# Shaping a minibinder for hypoxanthine-guanine phosphoribosyltransferase

Target sequence: MVAIPAEIQQVMREAECLFSESQVERAIDNIAADISETMAEKNPIVFSVMNGGMVLTGKLVTKLGFPLEISYLHATRFRHDNNTKSPDIEWRAHPQQNLKGRTILIVDDIYDEGATLGAIVDHCKAEGVGEIHIAVLVDKQHDRKARPDIIPDYIGLQCEDRFVFGYGMDYKGYWRNAPGIYAVKEG

Starting binder sequence: GFYERIAEEFIDEDGKVNYEKFLRFLRRAKRILGGDEELAEEEARAIVEALNERKDLSRKRIRKYLANLVKRTFFIIFRKIRERLR

Co-folded model of the target and the binder:
């Protein structure tokens, strides 16, 4: 049996709750309403950006009362830094659908620096996608956005520039399932 | 609200985002933050072109996105001021 690392329990005990579960669920309801207003007749494919986007996607899609396809993709930054304008991206799962002329909704947990999200958008454009919409649960409030041309269409919450976890965002692979958005203790 | 009123100043009567007005805002923000004002032109162009190219965006959605950008900018400025006062 592999035990839970003590650090994982400690980080939750010390964390600050930035947004309660009820606050996050309300933000998701607001995103769902906005998406429904704009996309109900567009026959979209919803792509969960794995693994972080899984929770938001699951919470979101059952609130979208119109026909849509559900899929996923998984891209990570190459293990080096992201100082280049076009950082290396390793695909673990490409979009498997034919994107030509389609409307897609990319769903991720957080818009942090945006390099990976930008590469995903670039890939979908190169595949001939018709429209790209982006939903994120969290927009992290800092001035280090790598892709200012990336326009998140649906934003749940604005979050201060701290290390956060919960609702898909992880702490060392753990706590994506935390029922709220928590910040690691400072100092 | 406040941020929406500021955002509306960047949108022309035809619903397009005005590059010069938005650039002026970004340049002032970077100046206050002690940042690289030369990047303001590149960033403003990227944002304005991305918003104006989207035929599916209503004026309301453009205003909402710009308001979020303004709010983020003010939040960063206030945080930096607090850090300098510590």
């Amino acid at each position: 049996m592999v035990a839970i690392p003590a650090e994982i329990q400690q980080v939750m005990r010390e964390a600050e709750c930035l947004f309660s579960e009820s606050q996050v669920e309300r933000a998701i309801d607001n995103i769902a309403a906005d998406i429904s207003e704009t996309m109900a007749e567009k026959n979209p494919i919803v792509f969960s950006v794995m693994n972080g986007g899984m929770v938001l996607t699951g919470k979101l899609v059952t609130k979208l009362g119109f026909p849509l396809e559900i899929s996923y993709l998984h891209a990570t930054r190459f293990r080096h830094d992201n100082n280049t304008k076009s950082p290396d991206i390793e695909w673990r799962a490409h979009p498997q659908q034919n994107l030509k002329g389609r409307t897609i909704l990319i769903v991720d947990d957080i818009y942090d620096e945006g390099a990976t999200l930008g590469a995903i958008v670039d890939h979908c454009k190169a595949e001939g996608v018709g429209e790209i919409h982006i939903a994120v649960l969290v927009d992290k409030q800092h001035d280090r956005k790598a892709r200012p041309d990336i326009i998140p269409d649906y934003i749940g919450l604005q979050c201060e520039d701290r290390f956060v976890f919960g609702y898909g965002m992880d702490y060392k692979g753990y706590w994506r399932n935390a029922p709220g958005i928590y910040a690691v203790k400072e100092g | 609200g406040f941020y929406e009123r500021i955002a509306e100043e960047f949108i022309d009567e035809d619903g397009k985002v005005n590059y010069e007005k938005f650039l002026r805002f970004l340049r002032r923000a970077k100046r206050i933050l002690g940042g690289d004002e030369e990047l303001a032109e590149e960033e403003a162009r990227a944002i304005v072109e991305a918003l104006n190219e989207r035929k599916d965006l209503s004026r309301k959605r453009i205003r909402k996105y710009l308001a979020n950008l303004v709010k983020r900018t003010f939040f960063i400025i206030f945080r930096k001021i607090r850090e300098r006062l510590r």

The target is hypoxanthine-guanine phosphoribosyltransferase from Gammaproteobacteria. The site includes a loop bearing Pro148, Asp149, Ile151 and Asp153, a helix bearing Asp34, and a polar stretch around Gln141. The 86-residue binder meets it mainly through helices 3 and 4.

All structures and shifts in binding described here are computed predictions, not measurements. Each candidate is made from, and compared with, the parent sequence, meaning the best design so far.

## Helix 3, the loops and the polar rim

Problem: Binder Asp56 hydrogen-bonds to target His133 and lies against the like-charged Glu131, while binder Lys71 grazes target Gln141 and Gln158. What do D56S and K71W do together?

Solution: Predicted binding is greatly reduced, and the parent sequence stays. Trp71 rests on Gln141, but Ser56 loses the hydrogen bond and hardly reaches the target. Either that loss or the bulky indole could be responsible.

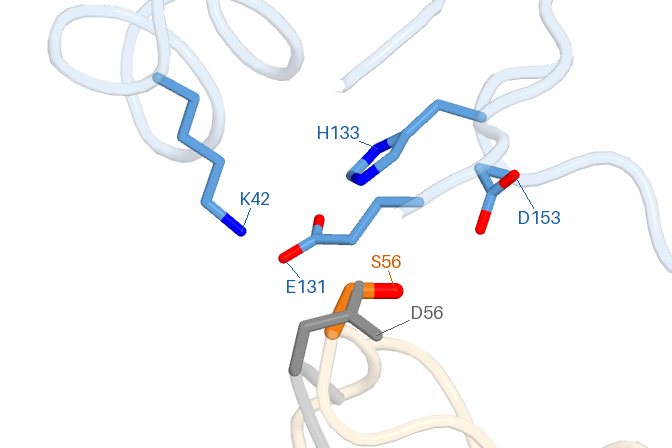
D56S near target Lys42, Glu131, His133 and Asp153, with the old side chain gray, the new one orange and target residues blue. Each close-up shows one of several predicted models, with close polar atoms joined by dashes; some don't hold up in repeat predictions, and the text doesn't count them.

Problem: Leu51, in binder helix 3, sits against target Ile151. How does L51M fare?

Solution: Predicted binding is essentially unchanged, and the change is not kept. Methionine also meets Ile151, though binder Ala46 loses target Pro148. One flexible hydrophobic side chain apparently substitutes for another.

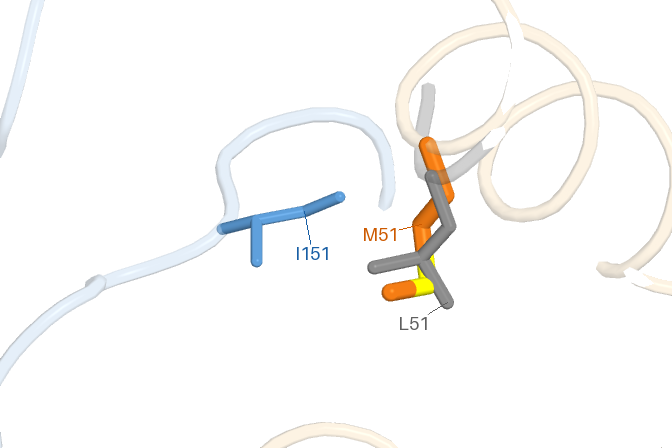
L51M beside target Ile151.

Problem: Arg54, in a binder loop, forms a salt bridge with target Asp153. What follows from R54K?

Solution: The change is predicted to diminish binding sharply and is dropped. Lysine keeps the bridge and hydrogen-bonds to the backbone of target Ile132, but binder Asp56 trades target Glu131 and His133 for Lys42. Charge alone seems insufficient, and arginine's shape may help organize this loop.

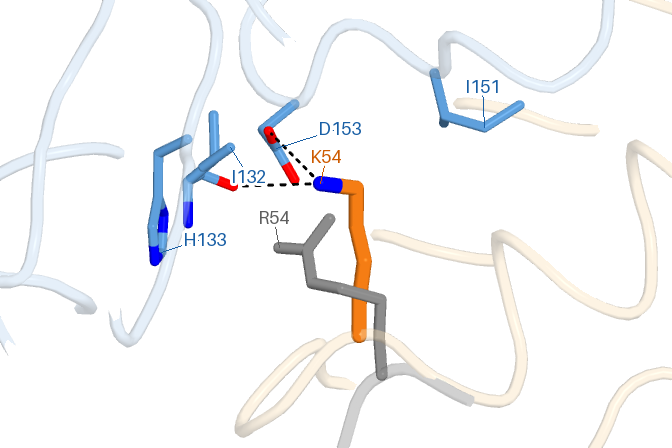
R54K with target Ile132, His133, Ile151 and Asp153.

Problem: Binder loop residue Gly35 has no steady target contact, and Phe75 in helix 4 lies against target Gln141 and Glu160. What happens with G35K and F75Y?

Solution: Predicted binding is improved, and this candidate becomes the parent sequence. Lys35 forms a salt bridge with target Asp143, Tyr75 keeps the ring's contacts, and binder Lys60 pairs with target Glu37. Added charge pairing plausibly helps, but neither change is tested alone.

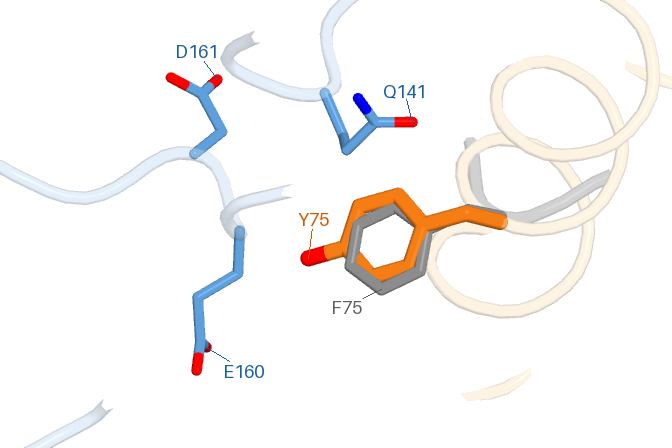
F75Y with target Gln141, Glu160 and Asp161.

Problem: Binder Ala50 nestles against target Asp149 and Ile151, and binder Lys64 pairs with target Asp34. What is the effect of A50I with K64S?

Solution: The pair is predicted to be severely damaging and is discarded. The binder cannot be placed reliably on the target. Crowding at position 50, loss of the salt bridge, or both may be the cause.

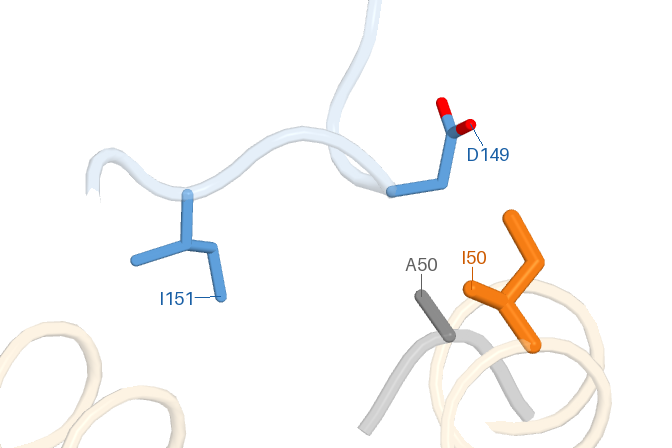
A50I with target Asp149 and Ile151.

Problem: Binder Asp56 still touches target Glu131 and His133, and binder Lys71 skims target Gln141 and Gln158. How do D56T and K71Q affect the design?

Solution: Predicted binding is much reduced, so neither is kept. Gln71 stays peripheral, while Thr56 loses the His133 hydrogen bond. The same loss occurs with serine, which casts suspicion on position 56 without isolating it.

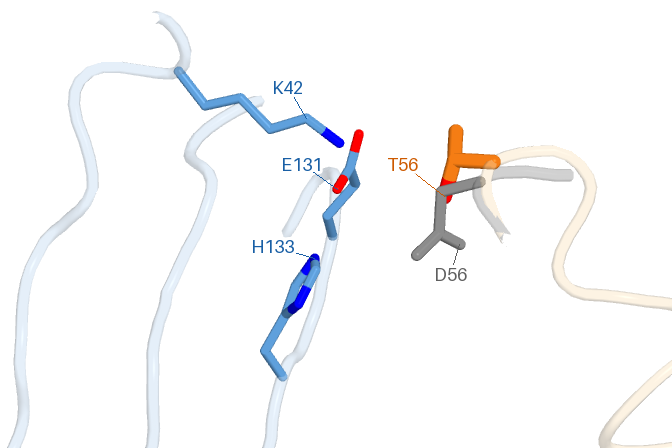
D56T near target Lys42, Glu131 and His133.

## The two helices facing the target

Problem: Ile47, in binder helix 3, leans on target Pro148. What does I47D do?

Solution: It is predicted to diminish binding drastically and is rejected. No trustworthy bound arrangement emerges. A carboxylate is probably costly against a nonpolar ring, especially near target Asp149.

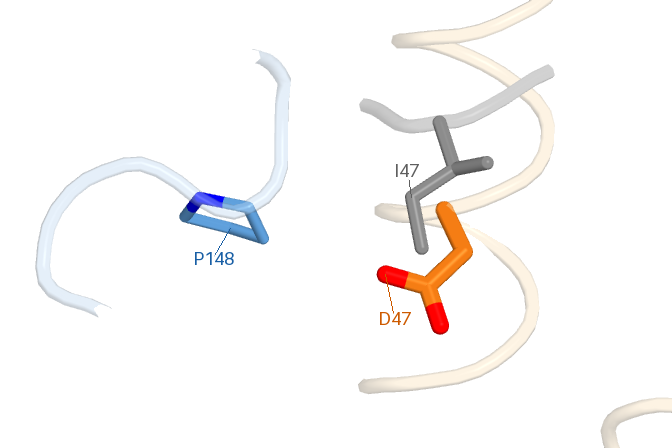
I47D beside target Pro148.

Problem: Lys71, in binder helix 4, only brushes target Gln141 and Gln158. What comes of K71P?

Solution: Predicted binding is greatly reduced, and the parent sequence stands. The binder's placement becomes uncertain. Proline lacks the backbone hydrogen-bond donor a helix needs, so it likely distorts helix 4, which carries much of the interface.

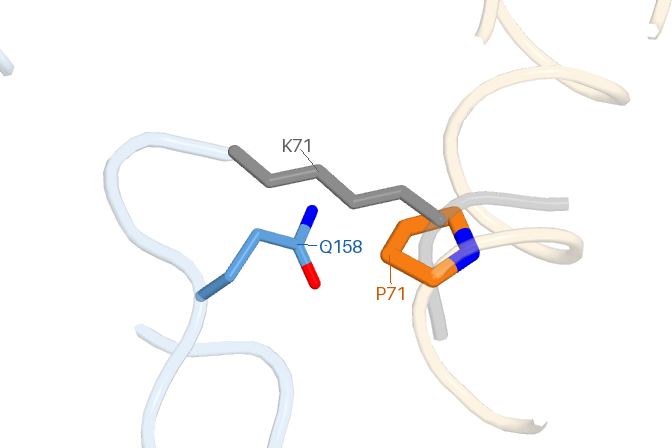
K71P near target Gln158.

Problem: Tyr65, also in binder helix 4, covers target Ile151 and Pro152. How does Y65I compare?

Solution: This change is predicted to boost binding and joins the parent sequence. Ile65 meets target Ile151 and Asp153. Binder Ile47 and Leu69 now reach Ile151, although Ala50 leaves it, and binder Asn68 touches target Ile155. Removing the large ring seems to let both helices settle around Ile151.

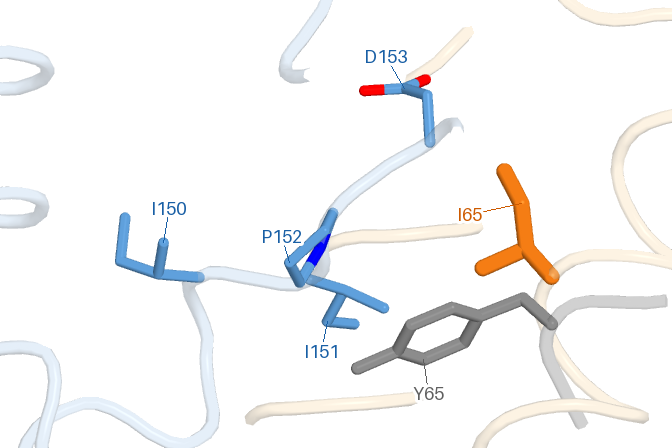
Y65I with target Ile150, Ile151, Pro152 and Asp153.

Problem: Lys60, in binder helix 4, makes a salt bridge to target Glu37. What results from K60R?

Solution: The change is predicted to be tolerated, without clear gain, and is not adopted. Arginine keeps the bridge, while binder Ile47 loses target Pro148. Either positive side chain appears to serve here.

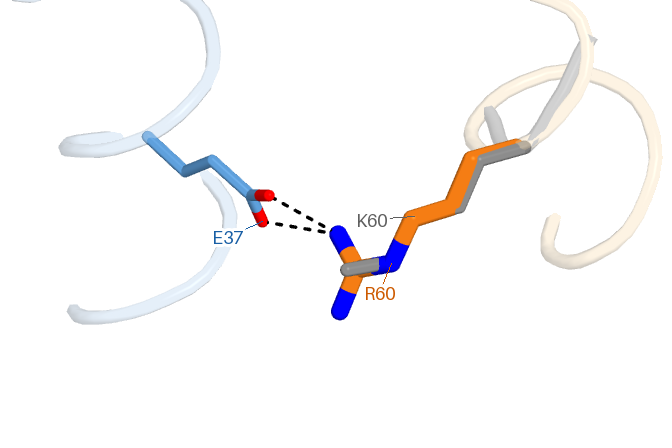
K60R beside target Glu37.

Problem: Binder Ile47 now touches target Pro148 and Ile151. Where does I47V lead?

Solution: Predicted binding is about the same, and isoleucine stays. The shorter valine gives up Pro148 but holds Ile151, suggesting that this position's contact with the proline is dispensable.

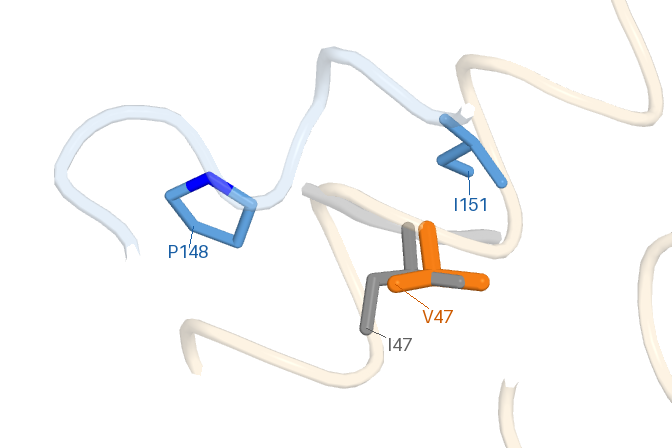
I47V with target Pro148 and Ile151.

Problem: With binder Ile47 again on target Pro148 and Ile151, what about I47L?

Solution: Leucine is predicted to be damaging and is set aside. It retains Ile151, but binder Ala46, Ala50 and Leu51 lose target Pro148, Asp149 and Ile151, respectively, while binder Glu43 gains Pro148. Isoleucine and valine branch next to the backbone, whereas leucine branches farther out and may displace helix 3.

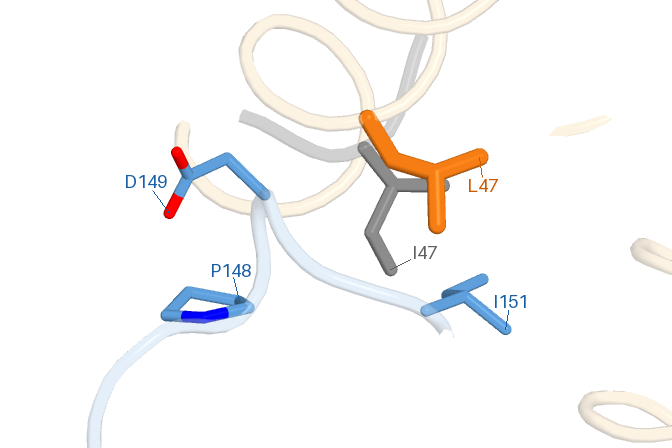
I47L with target Pro148, Asp149 and Ile151.

## The connecting loop and helix 4

Problem: Binder Asp56 contacts target Glu131 and His133, and binder Lys71 now hydrogen-bonds to target Gln158. What do D56E and K71A bring?

Solution: Predicted binding is effectively unchanged, and neither is carried forward. Glu56 stays against Glu131 without bonding to His133, and Ala71 loses Gln158. Neither hydrogen bond seems essential in this parent sequence.

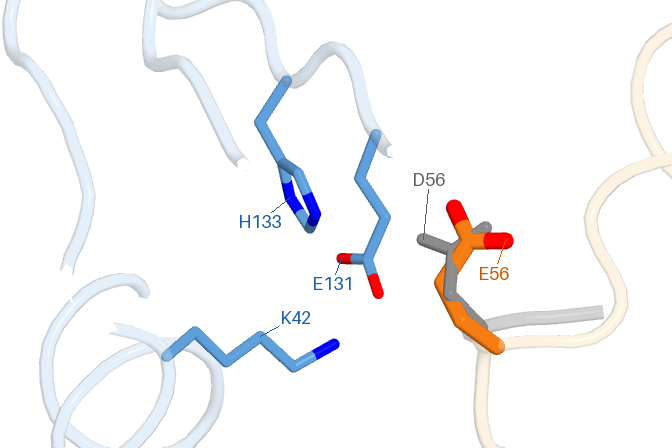
D56E near target Lys42, Glu131 and His133.

Problem: Starting from the same contacts of binder Asp56 with target Glu131 and His133, how does D56E fare alone?

Solution: Predicted binding again holds level, and aspartate remains. Glu56 behaves as before, so the Lys71 side chain appears to add little. The serine and threonine candidates may therefore suffer from losing the negative charge rather than the hydrogen bond. The contacts do not explain why an acid would suit a spot beside Glu131.

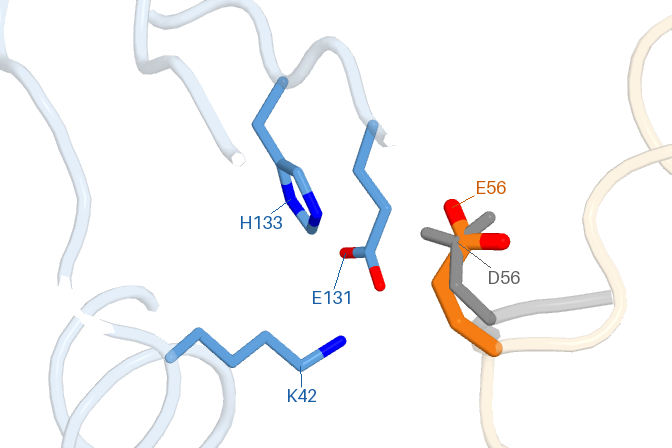
D56E with target Lys42, Glu131 and His133.

Problem: Binder Ile65 fits against target Ile151 and Asp153. What is the outcome of I65F?

Solution: Predicted binding is reduced, so isoleucine is retained. Phe65 keeps Ile151 but loses Asp153, and binder Ala46 parts from target Pro148 and Asp149. Since tyrosine also trails isoleucine, aromatic bulk is the likely difficulty.

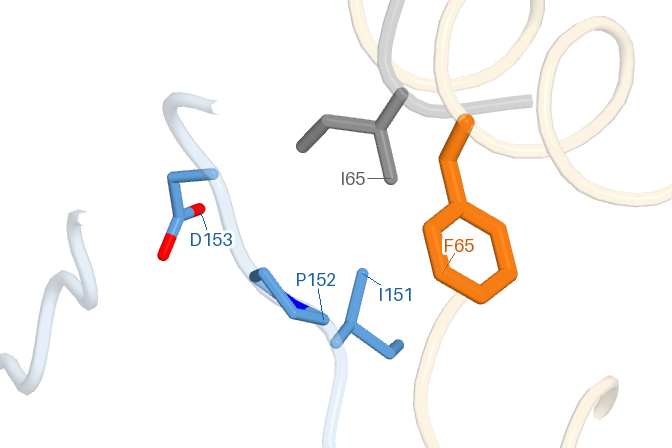
I65F with target Ile151, Pro152 and Asp153.

## The whole interface

The best design carries G35K, Y65I and F75Y. Its interface is confidently modelled, and its predicted binding is greatly improved over the start.

Final binder sequence: GFYERIAEEFIDEDGKVNYEKFLRFLRRAKRILGKDEELAEEEARAIVEALNERKDLSRKRIRKILANLVKRTFYIIFRKIRERLR

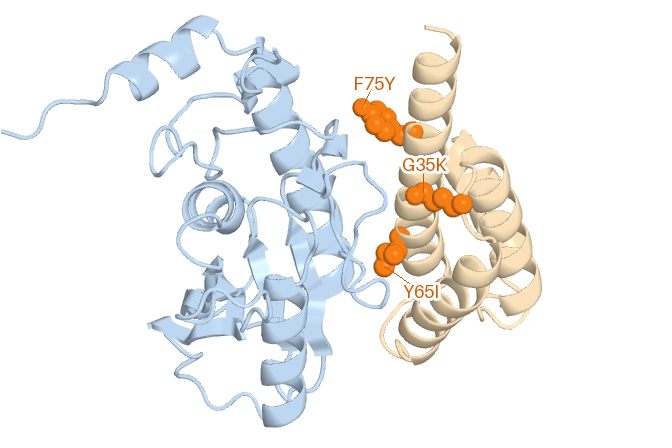
The final complex, with the target pale blue, the binder pale orange and the side chains that differ from the start as orange spheres.

The predictions favor a compact hydrophobic cluster around target Ile151. On the binder, this means isoleucine at 65, isoleucine or valine at 47, leucine or methionine at 51, and probably a small residue at 50.

Around that cluster, they favor positive side chains facing the target's acids: arginine at binder position 54 for Asp153, and lysine or arginine at 60 for Glu37. Binder Lys35, Lys64, Tyr75 and an acid at 56 also appear suitable, though their advantage rests on paired changes.

The predictions argue against aromatic rings at binder position 65, aspartate or leucine at 47, lysine at 54, and proline at 71, where the helix seems to matter more than the side chain.